Substitutions in a nanobody against a TubC N-terminal docking domain-containing protein

The starting design was a 125-residue nanobody modelled against the strands and loops of a TubC N-terminal docking domain-containing protein from Bacillaceae. The structures and effects on binding are computed estimates, presumably sensible but never measured.

Starting design: QVQLQESGGGLVQAGGSLRLSCAASGRTSRIYYYGWFRQAPGKEREFVATIFRFSGFTYYTDSVKGRFTISRDNAKNTVYLQMNSLKPDDTAVYYCAAFSRRTTDPSDADEVDYWGQGTQVTVSS

Target, possibly one domain of the protein: MICSILRQVEQYGSVLSKEGDRLKVENPGALPDLLKQQIRLHKPKLLEYFSLEEQARNSGWLVYPYGECFEKHVALYSYVFIFAEQNDTYTVWRGTWHDNSHPSKEKIIVEMVDLKTALQRAENYVKWFQK

Predicted complex (target, then binder):
């Protein structure tokens, strides 16, 4: 839902963002009424998403378009990812690559959790991994 | 539903270069790897190169290392294969491939979820 809404907004040449505790839509006349209704319906989740996205960026995460992936480089050959799933859940995954190829090691840290939990679990894992 | 469309194939002299493109459309948010495979006449389809869509980690079959470069432009949903120092043995139909699982062997053709139609590359001596 979150990724889909953000992608659709961009497809119509608009921008959705957070301003305080409100959603801001640039050029709202460009959006179909159905998309505007989806934004209003999911306002609390969208506000939470933007707050968590900002926290992630401030903590050194690279955030991919539409929130589909959050990435952190944690060691010479290791990255931690937070992947968006279909149902507004996220999976935290660590990949380790030698020889610039497929993951030579991987670990699923947590699956199918909300973004707040995913970020907490990812940050806890990074702390442990880098100690 | 993901659709893959290759372009850039053709006839080239040995030692020459070609750049293949593959435009992906549909539900591309679920793609974790893109790849290129090739099939020469009378041979089985073989792995050439893969790229992880996010970090951009790449893997190549030995016979193309140093000559071919796979790359992607996530904003355009496009993957490329830059082929340099082409040899007659590189003559084949080249297929774009996409994988929708992050825990897979992207060099295994049996794990490919989506195939392109293919583009012919012919390298003359």
């Amino acid at each position: 839902m979150i990724c889909s809404i953000l992608r659709q907004v961009e497809q119509y040449g608009s921008v959705l963002s957070k301003e305080g505790d409100r959603l801001k839509v640039e050029n709202p006349g460009a959006l179909p009424d159905l998309l505007k209704q989806q934004i209003r319906l999911h306002k609390p989740k969208l506000l939470e998403y933007f707050s968590l996205e900002e926290q992630a960026r401030n903590s050194g995460w690279l955030v991919y378009p539409y929130g589909e992936c959050f990435e952190k480089h944690v060691a010479l050959y290791s990255y931690v990812f937070i992947f968006a799933e279909q149902n507004d859940t996220y999976t935290v995954w660590r990949g380790t690559w030698h020889d610039n190829s497929h993951p030579s090691k991987e670990k699923i840290i947590v699956e199918m959790v909300d973004l707040k939990t995913a970020l907490q679990r990812a940050e806890n894992y990074v702390k442990w991994f880098q100690k | 539903q993901v659709q893959l469309q290759e372009s850039g194939g053709g006839l080239v002299q040995a030692g020459g270069s070609l750049r293949l493109s593959c435009a992906a459309s549909g539900r591309t948010s679920r793609i974790y790897y893109y790849g290129w495979f090739r099939q020469a006449p009378g041979k089985e389809r073989e792995f050439v190169a893969t790229i992880f869509r996010f970090s951009g980690f790449t893997y190549y079959t030995d016979s193309v290392k140093g000559r071919f470069t796979i790359s992607r432009d996530n904003a355009k949903n496009t993957v490329y294969l830059q082929m340099n120092s082409l040899k007659p043995d590189d003559t084949a139909v080249y297929y774009c491939a996409a994988f929708s699982r992050r825990t897979t062997d992207p060099s295994d053709a049996d794990e490919v979820d989506y195939w392109g139609q293919g583009t012919q590359v012919t390298v003359s001596s």

Numbering is sequential along each chain and follows no antibody scheme. In the binder's CDR2, Phe52 lay against target Phe81, Phe83 and Trp97, while Phe54 covered target Tyr64, Glu68, Cys69 and Phe83. Arg53 formed a salt bridge with target Glu68, and Phe57 and Tyr59 met target Trp97 and Ser101, respectively. From CDR1, Tyr32 reached target Phe83 and Arg30 hydrogen-bonded to target Gln86. In CDR3, Arg102 engaged target Phe83 and Glu85, Thr103 met target Glu106, and Asp105 and Pro106 contacted target His102.

Trial 1. F57Y scored far below the starting design. Binder Phe57 had rested on target Trp97, and with tyrosine there the complex could not be modelled reliably. That contact does not explain why an added hydroxyl cost so much.

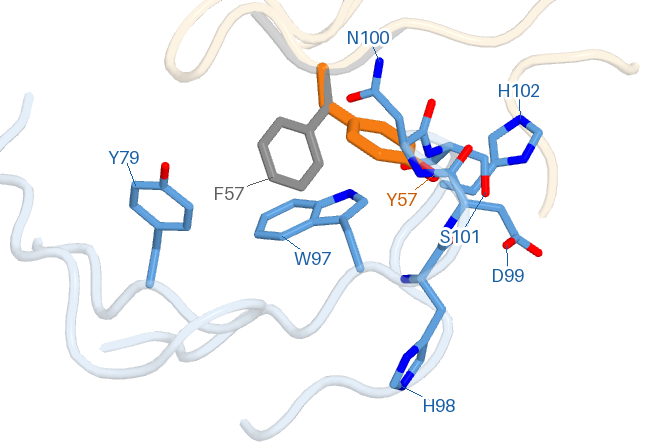
F57Y is overlaid on the earlier pose near target Tyr79, Trp97 and Asn100, with the old side chain gray, the new one orange and target residues blue. These views use one predicted model apiece and draw its polar contacts as dashes; the text counts only contacts that most of the models share.

Trial 2. With F52H, predicted binding was greatly reduced. Binder Phe52 had sat among target Phe81, Phe83 and Trp97, whereas the variant found no dependable placement. A smaller, more polar ring probably suits this hydrophobic cluster poorly.

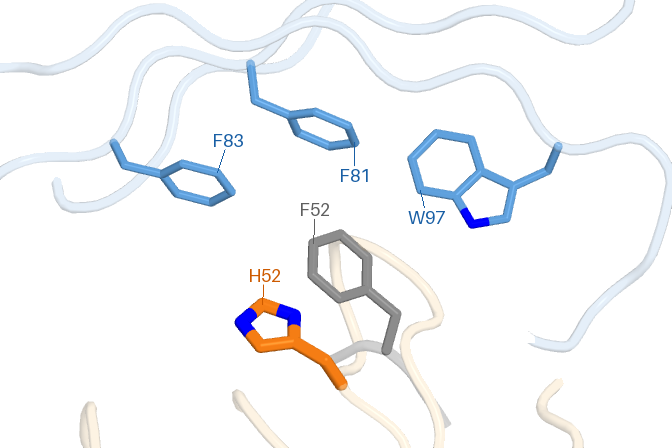
F52H is shown with target Phe81, Phe83 and Trp97.

Trial 3. T104V raised computed binding and became the current lead. In CDR3, Thr104 had made no lasting contact with the target, and valine only grazed target His102. Exchanging a hydroxyl for a methyl may have influenced the loop's conformation, since so faint a contact hardly explains the gain.

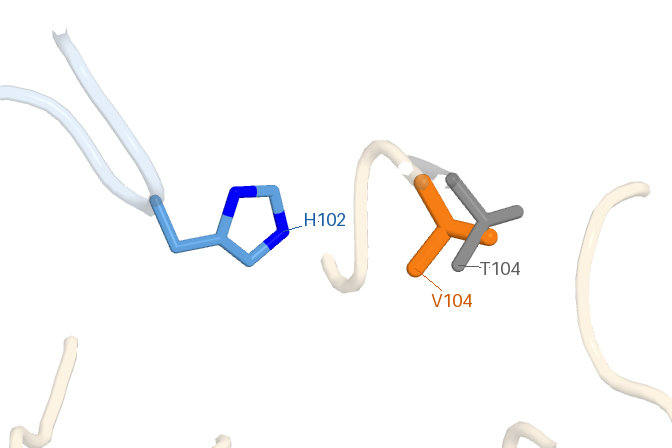
T104V is shown beside target His102.

Trial 4. S55I+F57L scored below the current lead. In CDR2, Ser55 had touched only target Tyr79, and isoleucine also reached target Glu71, Phe81 and Trp97. Binder Leu57 kept target Trp97 but lost the contact with target Tyr79 that phenylalanine made in the lead. Broader contact at position 55 brought no net benefit, although either substitution could have caused the decline.

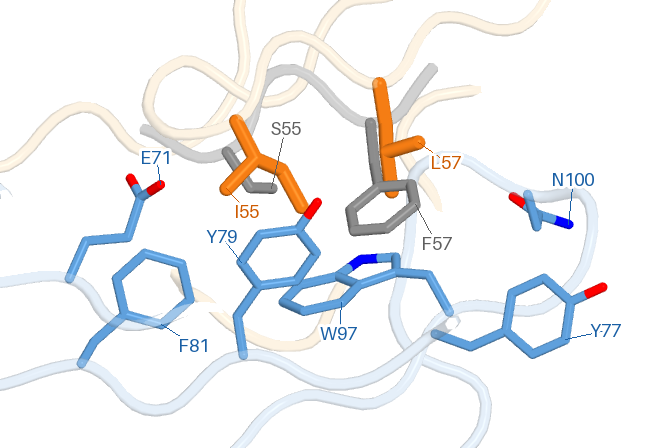
S55I+F57L is shown among target Glu71, Tyr79, Phe81 and Trp97.

Trial 5. Computed binding went down sharply with Y33N. Tyr33 in CDR1 had only brushed target Trp97, His102 and Pro103, yet asparagine left the binding mode uncertain. The large ring may support the binder's own loops, a role its light target contacts would not reveal.

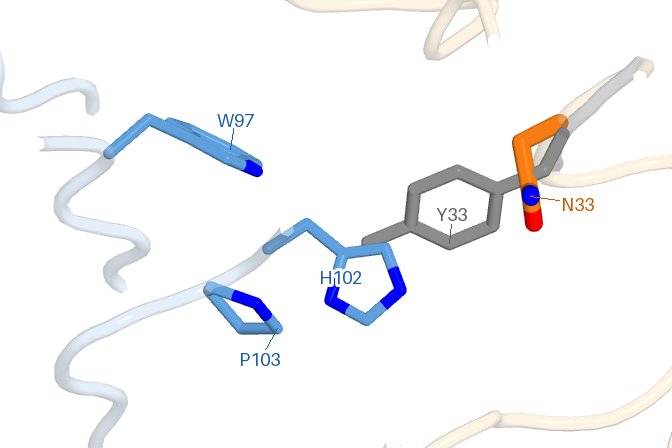
Y33N is overlaid on the earlier pose beside target Trp97, His102 and Pro103.

Trial 6. Y32K+S55R reduced predicted binding. Binder Lys32 still met target Phe83, and binder Arg55 kept target Tyr79 while adding a salt bridge to target Glu71. However, the nanobody shifted: its Arg102 lost target Phe83 and Glu85, and its Thr103 lost a hydrogen bond to target Glu106. These CDR3 losses plausibly outweighed the new charge pair, though neither substitution was tested alone.

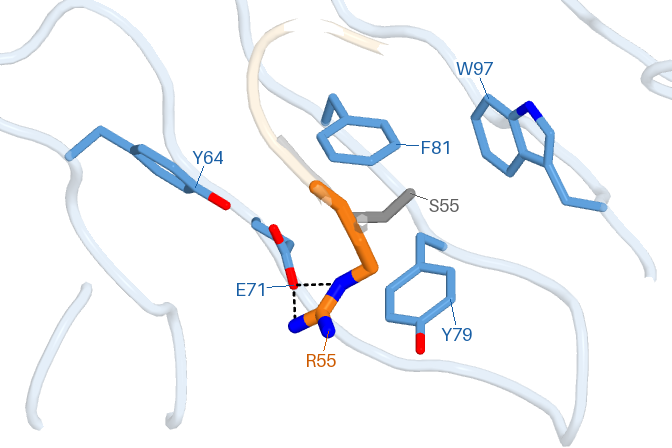
S55R is shown with target Glu71, Tyr79, Phe81 and Trp97.

Trial 7. F57Y, this time alongside the retained Val104, scored far above the current lead and was carried forward. Binder Phe57 had contacted target Tyr79 and Trp97. Tyrosine stayed on Trp97, met target Asn100 and hydrogen-bonded to the backbone of target Asp99 and Asn100, a natural role for a ring with a polar tip. Binder Tyr59, Asp105 and Pro106 also gained contacts with that loop. Only T104V distinguished this variant from the one in trial 1, so the value of the tyrosine depended on its background.

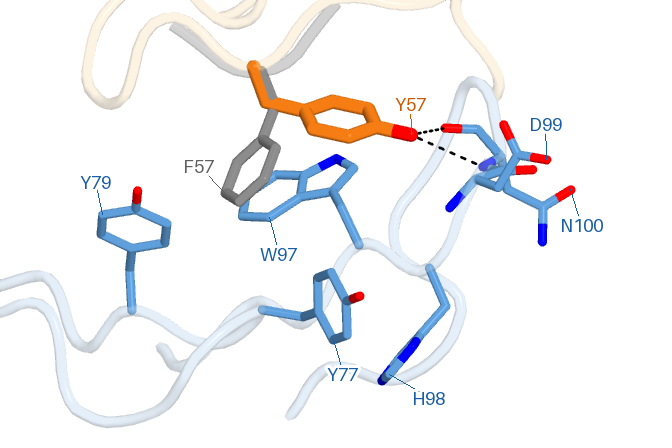
F57Y is shown with target Tyr79, Trp97, Asp99 and Asn100.

Trial 8. Y32D caused a large drop in computed binding. The ring of binder Tyr32 had leaned on target Phe83, and no trustworthy complex emerged with aspartate. A short, charged side chain is probably a poor partner for that nonpolar surface.

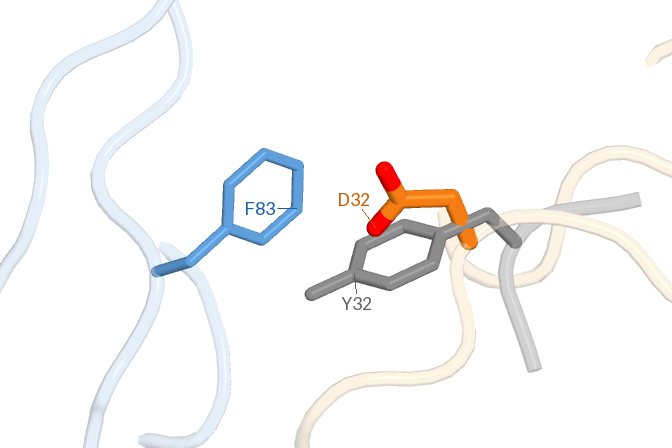
Y32D is shown next to target Phe83.

Trial 9. T103S scored far below the current lead. Serine preserved the hydrogen bond from CDR3 to target Glu106 but lost threonine's close fit against that residue. The missing methyl may have mattered for both packing and loop shape, though the penalty was large for so small a change in contacts.

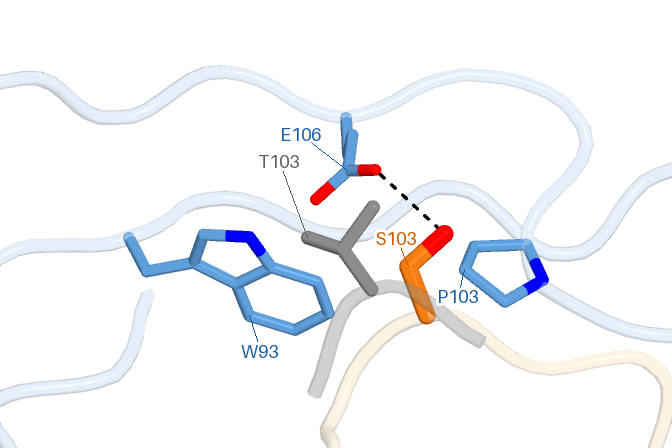
T103S is shown with target Trp93, Pro103 and Glu106.

Trial 10. Predicted binding fell steeply with F52Y. Binder Phe52 had nestled against target Phe81 and Trp97, while the tyrosine variant could not be placed with confidence. Together with F52H, this suggests that the site tolerates little polarity, even on an aromatic ring.

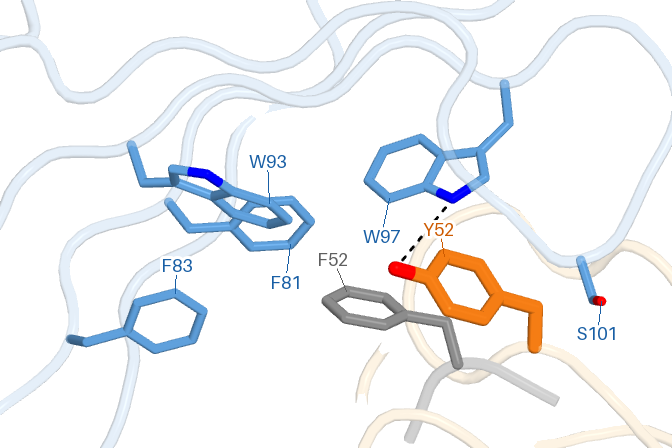
F52Y is shown among target Phe81, Phe83, Trp93 and Trp97.

Trial 11. Y33K+Y57V greatly reduced predicted binding. Binder Tyr33 had lightly touched target Trp97, Ser101 and Pro103, and binder Tyr57 had held the same loop through ring contacts and hydrogen bonds. A valine side chain cannot supply those bonds, but with both rings removed and no reliable structure, the loss cannot be assigned to either substitution.

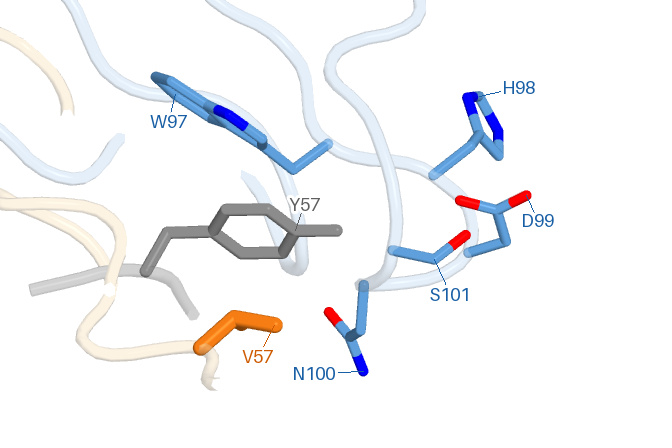
Y57V is shown beside the target loop from Trp97 to Ser101.

Trial 12. F54N sent computed binding far down. Binder Phe54 had covered target Tyr64, Cys69, Phe81 and Phe83, with a backbone hydrogen bond to Tyr64. Asparagine is probably too small and polar for this patch, and the variant had no well-defined position on the target.

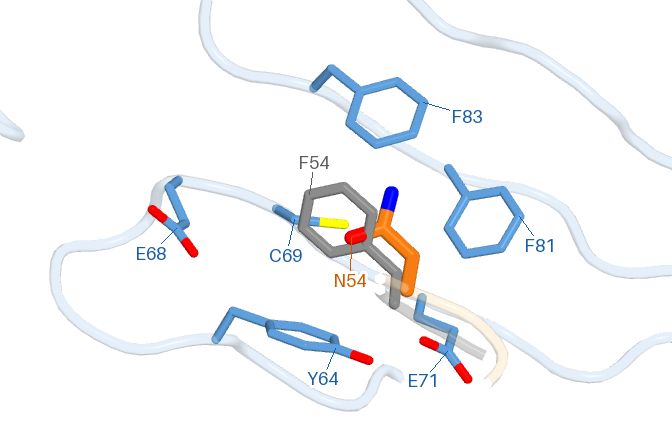
F54N is overlaid on the earlier pose among target Tyr64, Cys69, Phe81 and Phe83.

Trial 13. R102Y scored far below the current lead. In CDR3, Arg102 had lain along target Phe83 and Trp93 and formed a salt bridge with target Glu85. Losing the charge may have contributed, but the modelled complex was too uncertain to show what tyrosine did instead.

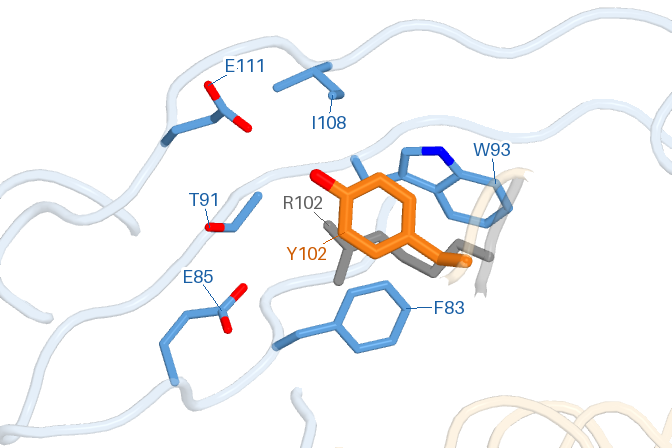
R102Y is shown with target Phe83, Glu85 and Trp93.

Trial 14. F54Y+R102Y improved predicted binding, and both substitutions joined the current lead. Binder Tyr54 kept phenylalanine's contacts, and binder Tyr102 lay against target Phe83 and Trp93 without the salt bridge. Binder Tyr33 gained a hydrogen bond to target Trp97, while binder Thr103 let go of target Glu106. Comparison with trial 13 shows that F54Y rescued R102Y and that the salt bridge was dispensable in this setting. The unchanged contacts at position 54 do not explain the rescue, and F54Y was never tried alone.

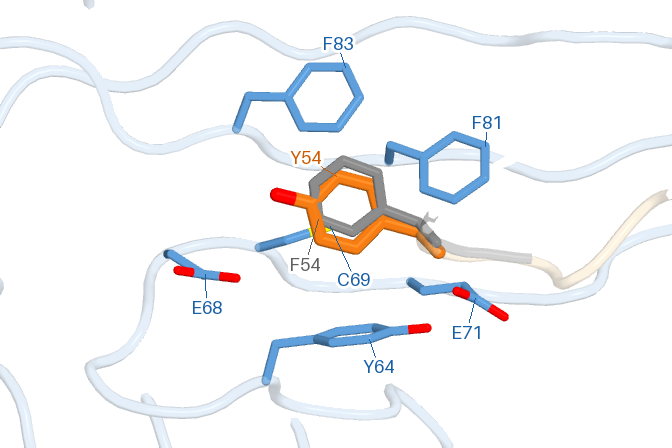
F54Y is shown among target Tyr64, Cys69, Phe81 and Phe83.

Trial 15. With Y32F, computed binding went down steeply. Binder Tyr32 had contacted target Phe83, and keeping the ring was not enough to preserve a credible complex. The hydroxyl therefore seems to matter, although it had no evident hydrogen-bond partner on the target.

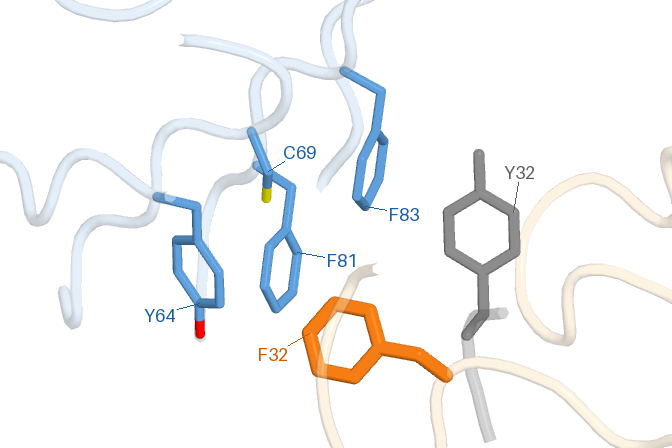
Y32F is shown with target Tyr64, Cys69, Phe81 and Phe83.

Trial 16. S55A scored below the current lead. Alanine retained serine's backbone hydrogen bond to target Glu71 and its contact with target Tyr79, and added target Phe81. Nearby, however, binder Tyr54 lost its backbone hydrogen bond to target Tyr64, and binder Tyr57 no longer rested on target Asn100. Serine may help hold CDR2 in register.

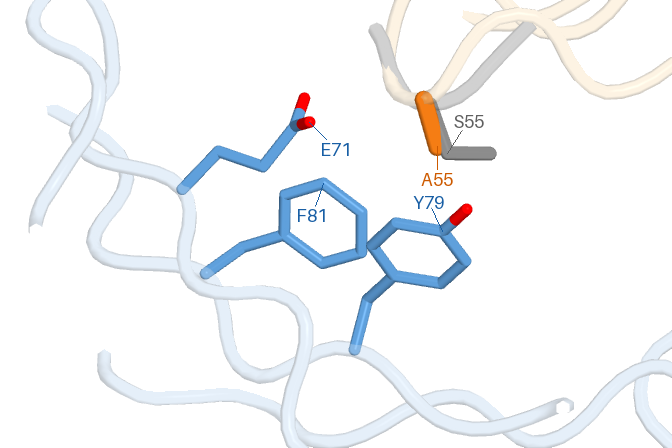
S55A is shown with target Glu71, Tyr79 and Phe81.

Trial 17. Predicted binding was much reduced by S55V. Valine touched target Tyr79 and Phe81 but gave up the backbone hydrogen bond to target Glu71. Binder Tyr57 and Asp105 also lost hydrogen bonds to target Asn100 and Ser101, respectively. As with alanine, extra nonpolar contact apparently came at the expense of polar contacts elsewhere.

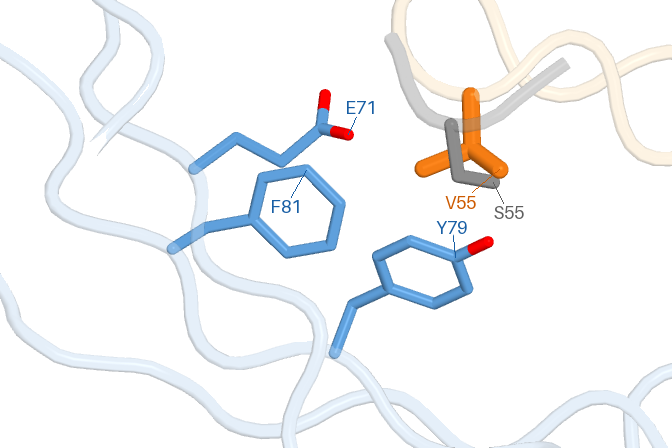
S55V is shown beside target Glu71, Tyr79 and Phe81.

Trial 18. Y54H scored far below the current lead. Binder Tyr54 had spanned target Tyr64, Cys69, Phe81 and Phe83, and histidine left the nanobody's placement unresolved. Like F54N, this points to a need for a large, mostly hydrophobic ring there.

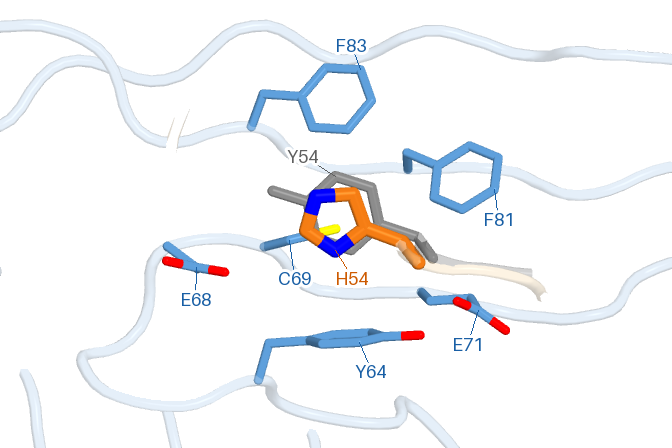
Y54H is overlaid on the earlier pose among target Tyr64, Cys69, Phe81 and Phe83.

The best design overall came from trial 14 and carried F54Y+F57Y+R102Y+T104V. It scored far above the starting design, and its interface was predicted with confidence.

Final design: QVQLQESGGGLVQAGGSLRLSCAASGRTSRIYYYGWFRQAPGKEREFVATIFRYSGYTYYTDSVKGRFTISRDNAKNTVYLQMNSLKPDDTAVYYCAAFSRYTVDPSDADEVDYWGQGTQVTVSS

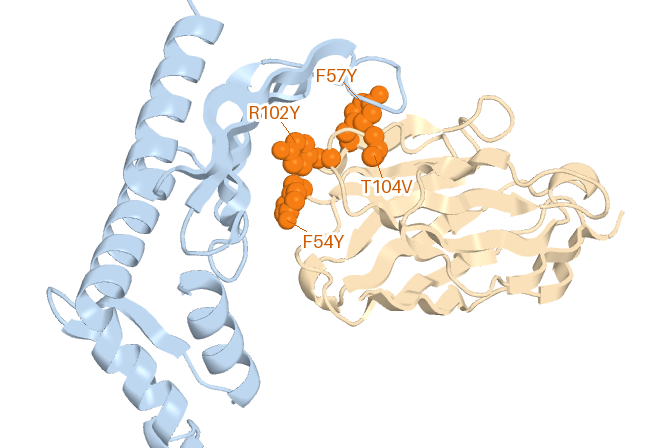
The whole final complex is shown with the target pale blue, the binder pale orange and the side chains that differ from the start as orange spheres.

The predictions favor a binder that covers target Tyr64, Phe81, Phe83, Trp93 and Trp97 with aromatic rings and forms hydrogen bonds around them. CDR2 carries much of the interface, with phenylalanine at 52, tyrosine or phenylalanine at 54, a small polar serine at 55, and tyrosine at 57 to reach the backbone of target Asp99 and Asn100. Binder Arg53 pairs with target Glu68, though it was never varied. CDR1 fares best with tyrosines at 32 and 33, and CDR3 with threonine at 103 and valine at 104. Two preferences in the binder are conditional: Tyr57 helped only with Val104, and Tyr102 only with Tyr54.

The predictions argue against added polarity at binder position 52, smaller polar residues at 54, nonpolar or bulky replacements at 55, and trimming Tyr33 or Thr103 merely because their contacts look modest.